Client: My target is the bacterial putative sulfurtransferase TusA: MTVRPDAELDLRGVSCPFNFVKTKLKLDTMEEGEVLAILLDDGEPIRNVPQSLRNEGHTIVSQEQTEQMHRVVIRKGGDD

My starting binder is this nanobody: QWQLVESGGGLVQAGGSLRLSCTASGFTFPIVNMGWYRQTAGNEREWVAFIFTDGTTIYADSVKGRFTISRDNAKNTVYLQMNSLKPEDTAVYYCAAIYLARGELSQYWGQGTPVTVSS

The predicted pose of the binder on its target:
């Protein structure tokens, strides 16, 4: 059973660091424990964005790849 | 209007280090998100590192573990410490300021500081 996201962002075609900037801005509008799903391109985006979200205290719930696209599901952390 | 002034570029041997500085000046803009980009001849500008006003940092894969971005908010200055330099790090390095208003991103650029890493 997959976690149902509270919000989604399509970040395909968005280069670093703007993909992370938009994700951080969206998460800032959300409450602790809420779930965000994002779509990222293969390559530098998928190598950088999930790690940066973990560094901010968020949880990567799942990460699924379909060809050149990745769907990453994030649960917003608190101020840990 | 903002001005971004980079400094610290130069010629360095492979394996060496350089520290780049970028000072933002402008009457209306004391603290912004800052980053570094670089561009080699014939190629697109490549993102290198970024630091948010809250101190959050993110790095391109090609520089992780070797480069460190930091900031001094009192001086409106961002730094890029470049260690273990390789010839492929040769580029013109541009400082960028990124301003966020109403969900819109605006970017401001410096003139660039050239870095040459010789083998």
């Amino acid at each position: 059973m997959t976690v149902r996201p509270d919000a989604e962002l399509d970040l395909r075609g968005v280069s670093c660091p703007f993909n992370f900037v938009k994700t951080k801005l969206k998460l800032d509008t959300m409450e602790e424990g809420e779930v965000l799903a994002i779509l990222l391109d293969d390559g530098e985006p998928i190598r950088n964005v999930p790690q940066s979200l973990r560094n901010e205290g968020h949880t990567i719930v799942s990460q699924e790849q379909t060809e050149q696209m990745h769907r990453v599901v994030i649960r917003k952390g608190g101020d840990d | 209007q903002w001005q971004l002034v980079e400094s610290g570029g130069g010629l360095v041997q492979a394996g060496g280090s350089l520290r780049l500085s970028c000072t933002a000046s402008g009457f209306t803009f004391p603290i912004v998100n800052m980053g570094w980009y670089r561009q080699t001849a014939g190629n697109e500008r490549e993102w290198v590192a970024f630091i948010f006003t809250d101190g959050t940092t993110i790095y391109a894969d090609s520089v992780k573990g070797r480069f460190t971005i930091s900031r001094d908010n009192a001086k409106n200055t961002v730094y890029l410490q470049m260690n273990s330099l390789k010839p492929e790090d040769t580029a013109v390095y541009y400082c960028a300021a990124i301003y966020l208003a109403r969900g819109e991103l605006s970017q401001y650029w410096g003139q660039g500081t050239p870095v040459t890493v010789s083998s």

What is the site like?

Consultant: It is mostly helical. The target's F18, F20, V21 and L25, with P17 in a loop, offer a hydrophobic surface. Charge comes from K22, K24, K26, D28 and E56, and a strand adds E8 and L9. Numbering is sequential along each chain and follows no antibody scheme. All structures and binding effects discussed here are computed, not measured.

Client: What does I31R+I58L do to the nanobody?

Consultant: It is computed to be neutral. It adds a positive charge in CDR1 and shifts a side-chain branch in CDR2, but neither this design nor the start can be placed reliably on the target. The start remains the template, meaning the best design so far.

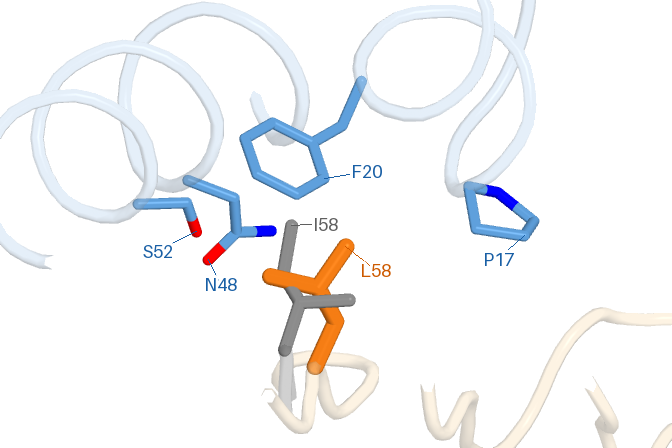
I58L is shown with target P17, F20, N48 and S52, with the old side chain gray, the new one orange and target residues blue. In every panel, a dashed line is a polar contact in that particular model; some don't hold up in repeat predictions, and the text doesn't count them.

Client: And M34I+I58L?

Consultant: The computed effect is neutral again, so neither substitution is kept. Both exchange one hydrophobic side chain for another, in CDR1 and CDR2, and the binding mode stays uncertain.

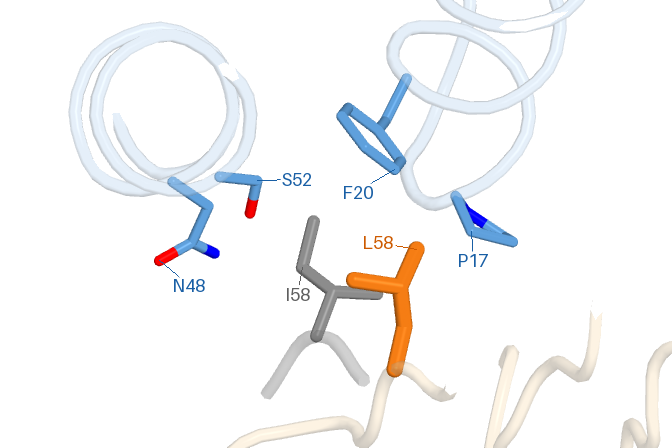
I58L is shown with target P17, F20, N48 and S52.

Client: What about P30R?

Consultant: No real change is predicted. A flexible, charged arginine replaces a rigid CDR1 proline, with no dependable contacts before or after.

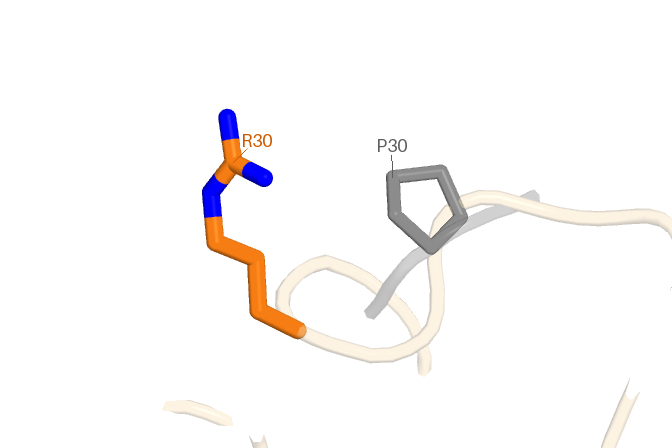
P30R is shown with the old binder laid onto the new pose and no target residue near enough to draw.

Client: How does F50M+F52Y fare?

Consultant: This design is computed to be unfavorable. CDR2 loses one aromatic ring and gains a hydroxyl on another, but without a trustworthy pose, contacts cannot explain the loss.

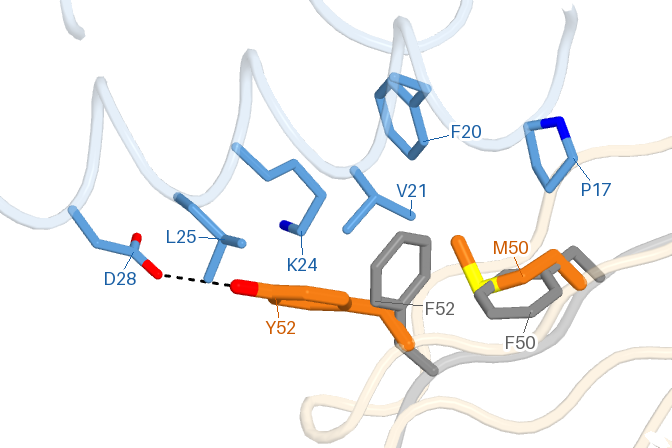
F50M+F52Y is shown with target P17, F20, V21, K24, L25 and D28.

Client: What happens with D54E+L100F?

Consultant: It comes out neutral in the predictions. The CDR2 acid lengthens while keeping its charge, and a CDR3 leucine becomes aromatic. Where either sits on the target is unresolved.

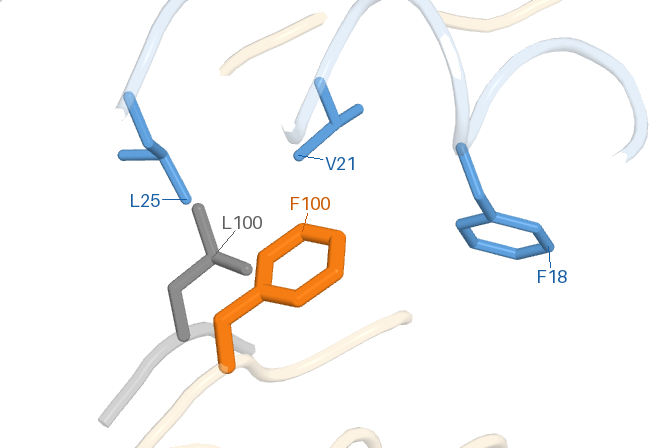
L100F is shown with target F18, V21 and L25.

Client: And F52W+Q107I?

Consultant: That is computed to be neutral too. Unlike the template, it has definable contacts: W52 in CDR2 lies against target F20, V21 and K24, and I107 in CDR3 meets target F18. These pairings look chemically reasonable and do not explain the lack of gain. The template stays.

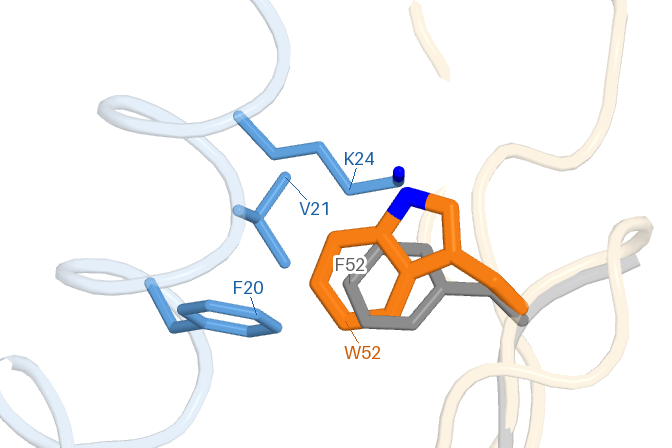
F52W is shown with target F20, V21 and K24.

Client: What about F52R+L100F?

Consultant: The pair is computed to be unfavorable. Since L100F also appears in a neutral design, the charge replacing the CDR2 ring is the likelier cause, though there is no reliable pose to support that inference.

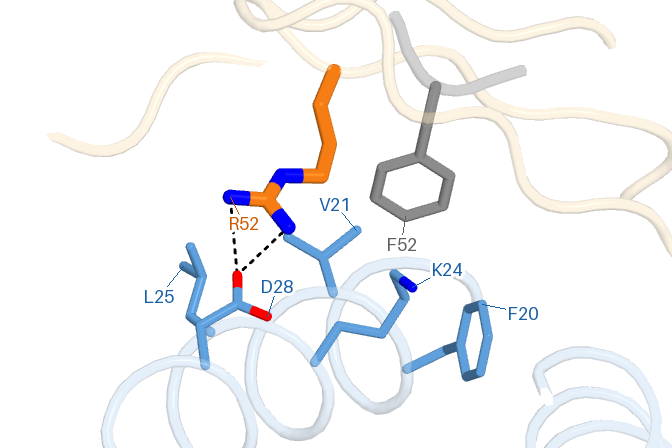
F52R is shown with target F20, V21, K24, L25 and D28.

Client: What does F52P+Y59W give?

Consultant: A neutral prediction. Proline removes an aromatic ring and constrains the CDR2 backbone, while tryptophan enlarges another ring. With both design and template poorly placed, this says little about tolerance for proline.

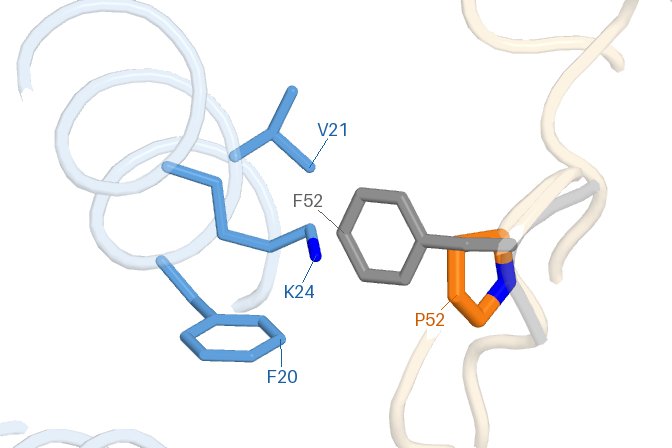
F52P is shown with target F20, V21 and K24.

Client: And D54Y+T56E?

Consultant: It is computed to be unfavorable. CDR2 gains an aromatic ring and its negative charge moves from position 54 to 56. The modelled complex is too uncertain to show which matters.

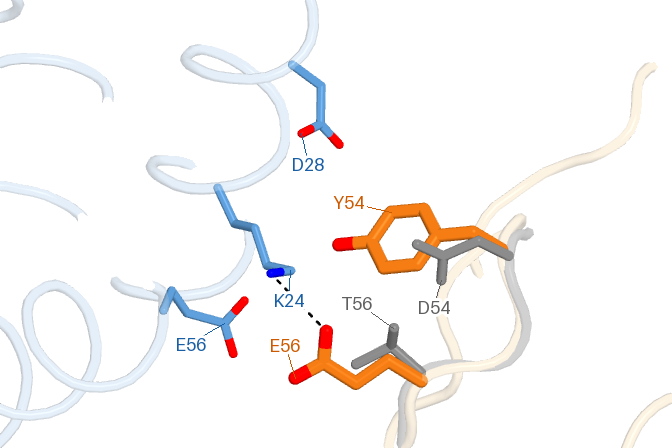
D54Y+T56E is shown with target K24, D28 and E56, the old binder laid onto the new pose.

Client: How about F52Y+T56K?

Consultant: The computed result is unfavorable, leaving the start as the template. CDR2 gains a hydroxyl and a positive charge, again without credible contacts. Both designs with F52Y so far lose ground, but neither isolates it.

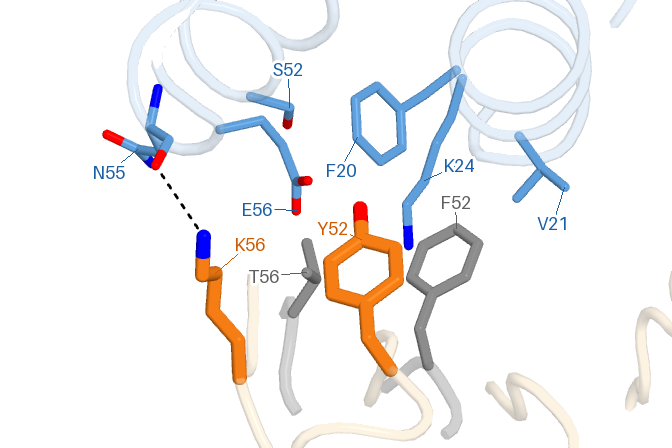
F52Y+T56K is shown with target F20, V21, K24, S52, N55 and E56.

Client: What does T56L+Y99F do?

Consultant: It is computed to be strongly favorable and becomes the template. Where the start has no settled position, this design rests L56 of CDR2 against target F20 and K24. Leucine plausibly suits that spot because it can cover both an aromatic ring and the hydrocarbon stem of a lysine. F99 in CDR3, now lacking the tyrosine hydroxyl, only grazes target L25. The contacts point toward L56, but this pair alone cannot assign the credit.

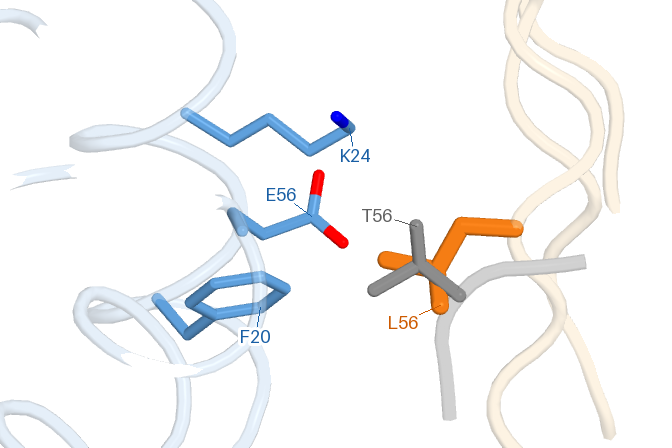
T56L is shown with target F20, K24 and E56.

Client: On that template, what about I58L+A101I?

Consultant: This is computed to be favorable, and both substitutions carry forward. In CDR2, I58 contacts target P17, whereas L58 contacts target F20, which the binder's L56 also touches. Position 101 in CDR3 has no persistent target contact as either residue. Elsewhere, the binder's G103 gains a backbone hydrogen bond to target K22, while its L105 loses contact with target F18.

I58L also appears in two neutral designs, so it may help only once the interface is established, or A101I may act indirectly through the loop.

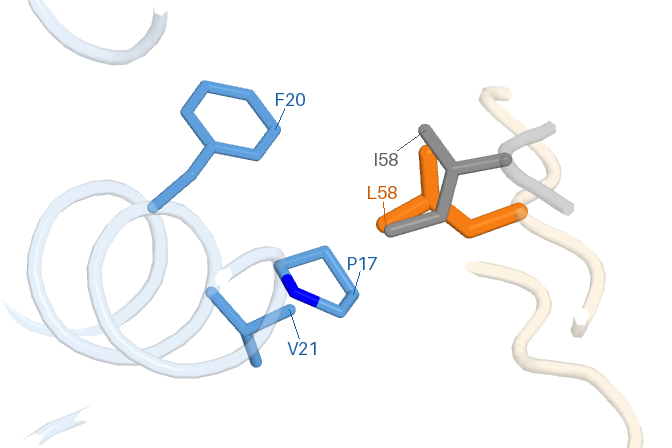
I58L is shown with target P17, F20 and V21.

Client: And G103D?

Consultant: The substitution is computed to be favorable and joins the template. In CDR3, D103 keeps glycine's backbone hydrogen bond to target K22, and adds a salt bridge to target K26 and packing against target L9. The binder's L105 also regains target F18. The likely benefit is an acid placed within reach of a lysine, where glycine has no side chain to offer.

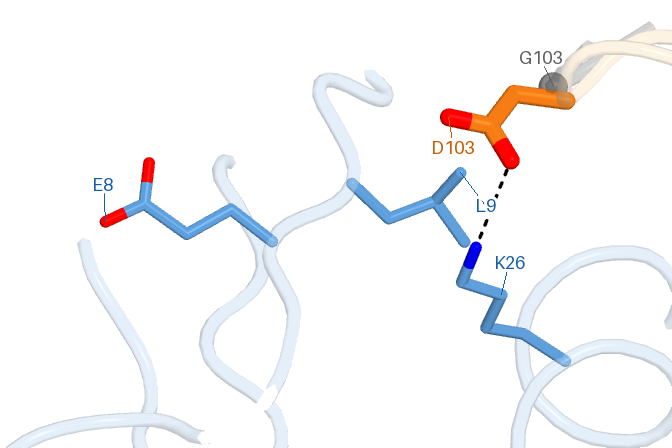
G103D is shown with target E8, L9 and K26.

Client: What happens with F52Y+L56S?

Consultant: The prediction is strongly unfavorable. In the template's CDR2, F52 lies against target V21, K24 and L25, and L56 covers target F20 and K24. After the substitutions, the nanobody can no longer be placed with confidence. A hydroxyl on the ring and a small polar serine probably suit this nonpolar surface poorly, though their effects cannot be separated.

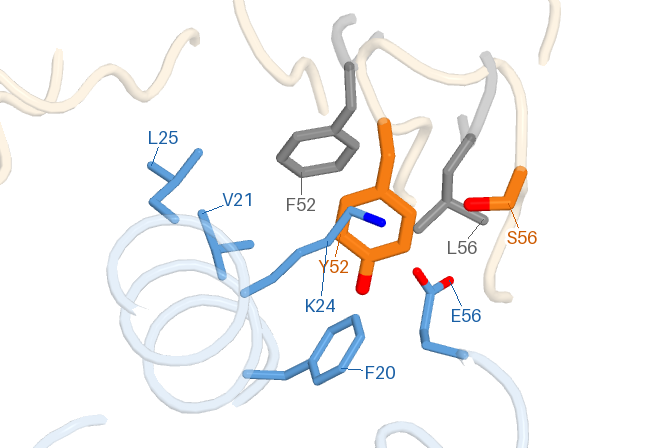
F52Y+L56S is shown with target F20, V21, K24, L25 and E56.

Client: What about L56T alone?

Consultant: Restoring the original threonine is computed to be unfavorable, so leucine stays. Its packing against target F20 and K24 gives way to glancing contact with target K24 and E56, and the binder's L105 loses target F18. This isolates position 56 and suggests that leucine's greater nonpolar reach matters, without showing that it supplies the whole gain from T56L+Y99F.

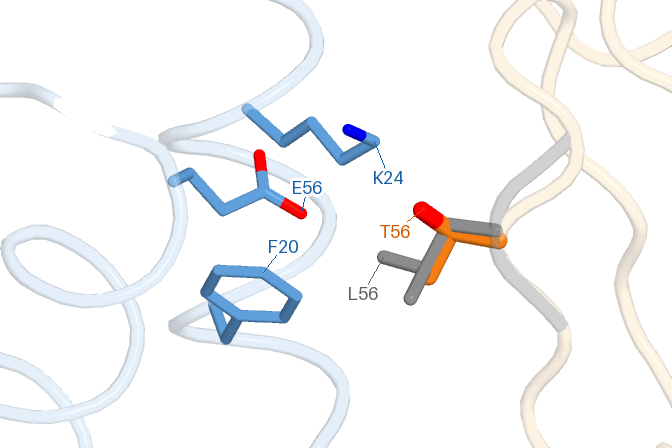
L56T is shown with target F20, K24 and E56.

Client: How does F50V+F52E fare?

Consultant: It is computed to be strongly unfavorable. The template's two CDR2 rings span the hydrophobic patch, F50 on target F18 and V21, and F52 on target V21, K24 and L25. The new design has no dependable pose. Valine may be too short, and glutamate costly to bury even near a lysine, but either could dominate.

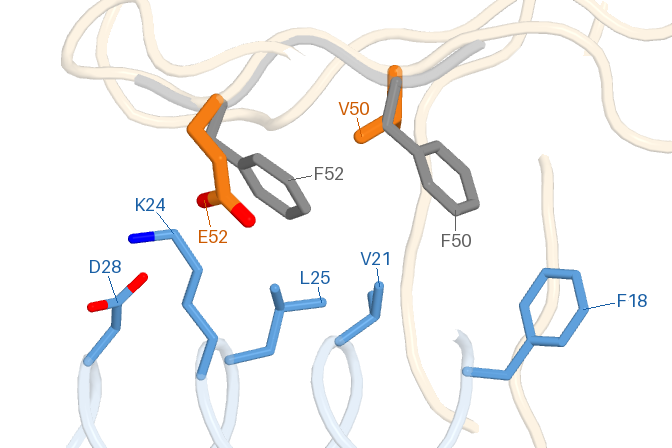
F50V+F52E is shown with target F18, V21, K24, L25 and D28, the variant laid onto the earlier design's pose.

Client: And D54F?

Consultant: A strongly unfavorable effect is computed. D54 in CDR2 forms a salt bridge with target K24, although it also sits near the like charge of target E56. F54 finds no lasting contact, and the binder's L105 loses target V21. The salt bridge appears to be worth more than relief from that repulsion. This fits the earlier paired designs, neutral with D54E and unfavorable with D54Y.

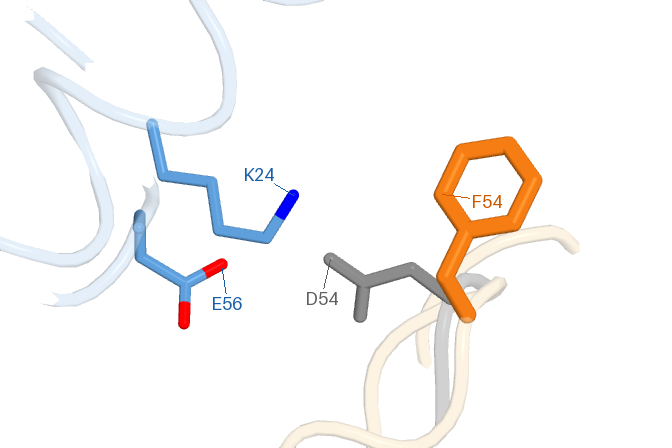
D54F is shown with target K24 and E56.

Client: Which design is best overall?

Consultant: The one carrying T56L+I58L+Y99F+A101I+G103D. It is computed to be far more favorable than the start, with a confidently predicted interface. Its sequence is: QWQLVESGGGLVQAGGSLRLSCTASGFTFPIVNMGWYRQTAGNEREWVAFIFTDGLTLYADSVKGRFTISRDNAKNTVYLQMNSLKPEDTAVYYCAAIFLIRDELSQYWGQGTPVTVSS

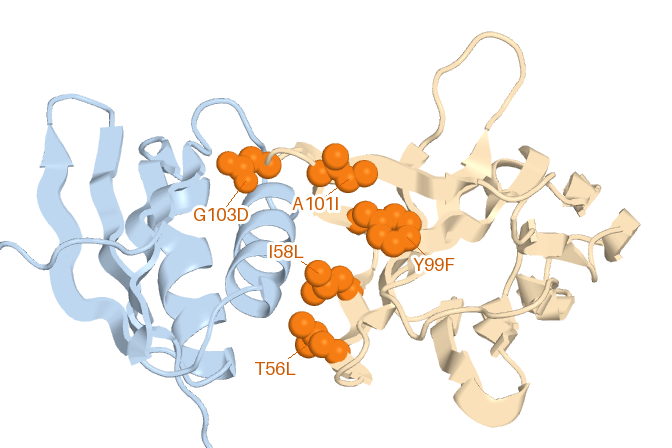
The whole final complex is shown with the target pale blue, the binder pale orange and side chains that differ from the start as orange spheres.

Client: So what does this target want from a binder?

Consultant: The predictions favor a hydrophobic center with acids around it. In the center, the binder's F50 and F52 cover target F18, V21 and L25, while leucines at 56 and 58 meet target F20. Framework W47 rests on target P17 and F18. From CDR3, L100 lies against target K22, L25 and K26, and L105 against target F18, V21 and K22.

Around these, the binder's D54, D103 and E104 pair with target K24, K26 and K22, respectively. Single substitutions support D54, L56 and D103 most directly. The case for F50, F52 and L58 rests on paired substitutions, and that for W47, L100, E104 and L105 mainly on modelled contacts. F99 and I101 carry forward with no demonstrated role of their own.

The predictions argue against trading the acid at binder position 54 for an aromatic ring, putting a small polar residue at 56, or giving up the phenylalanines at 50 and 52 for smaller or more polar side chains.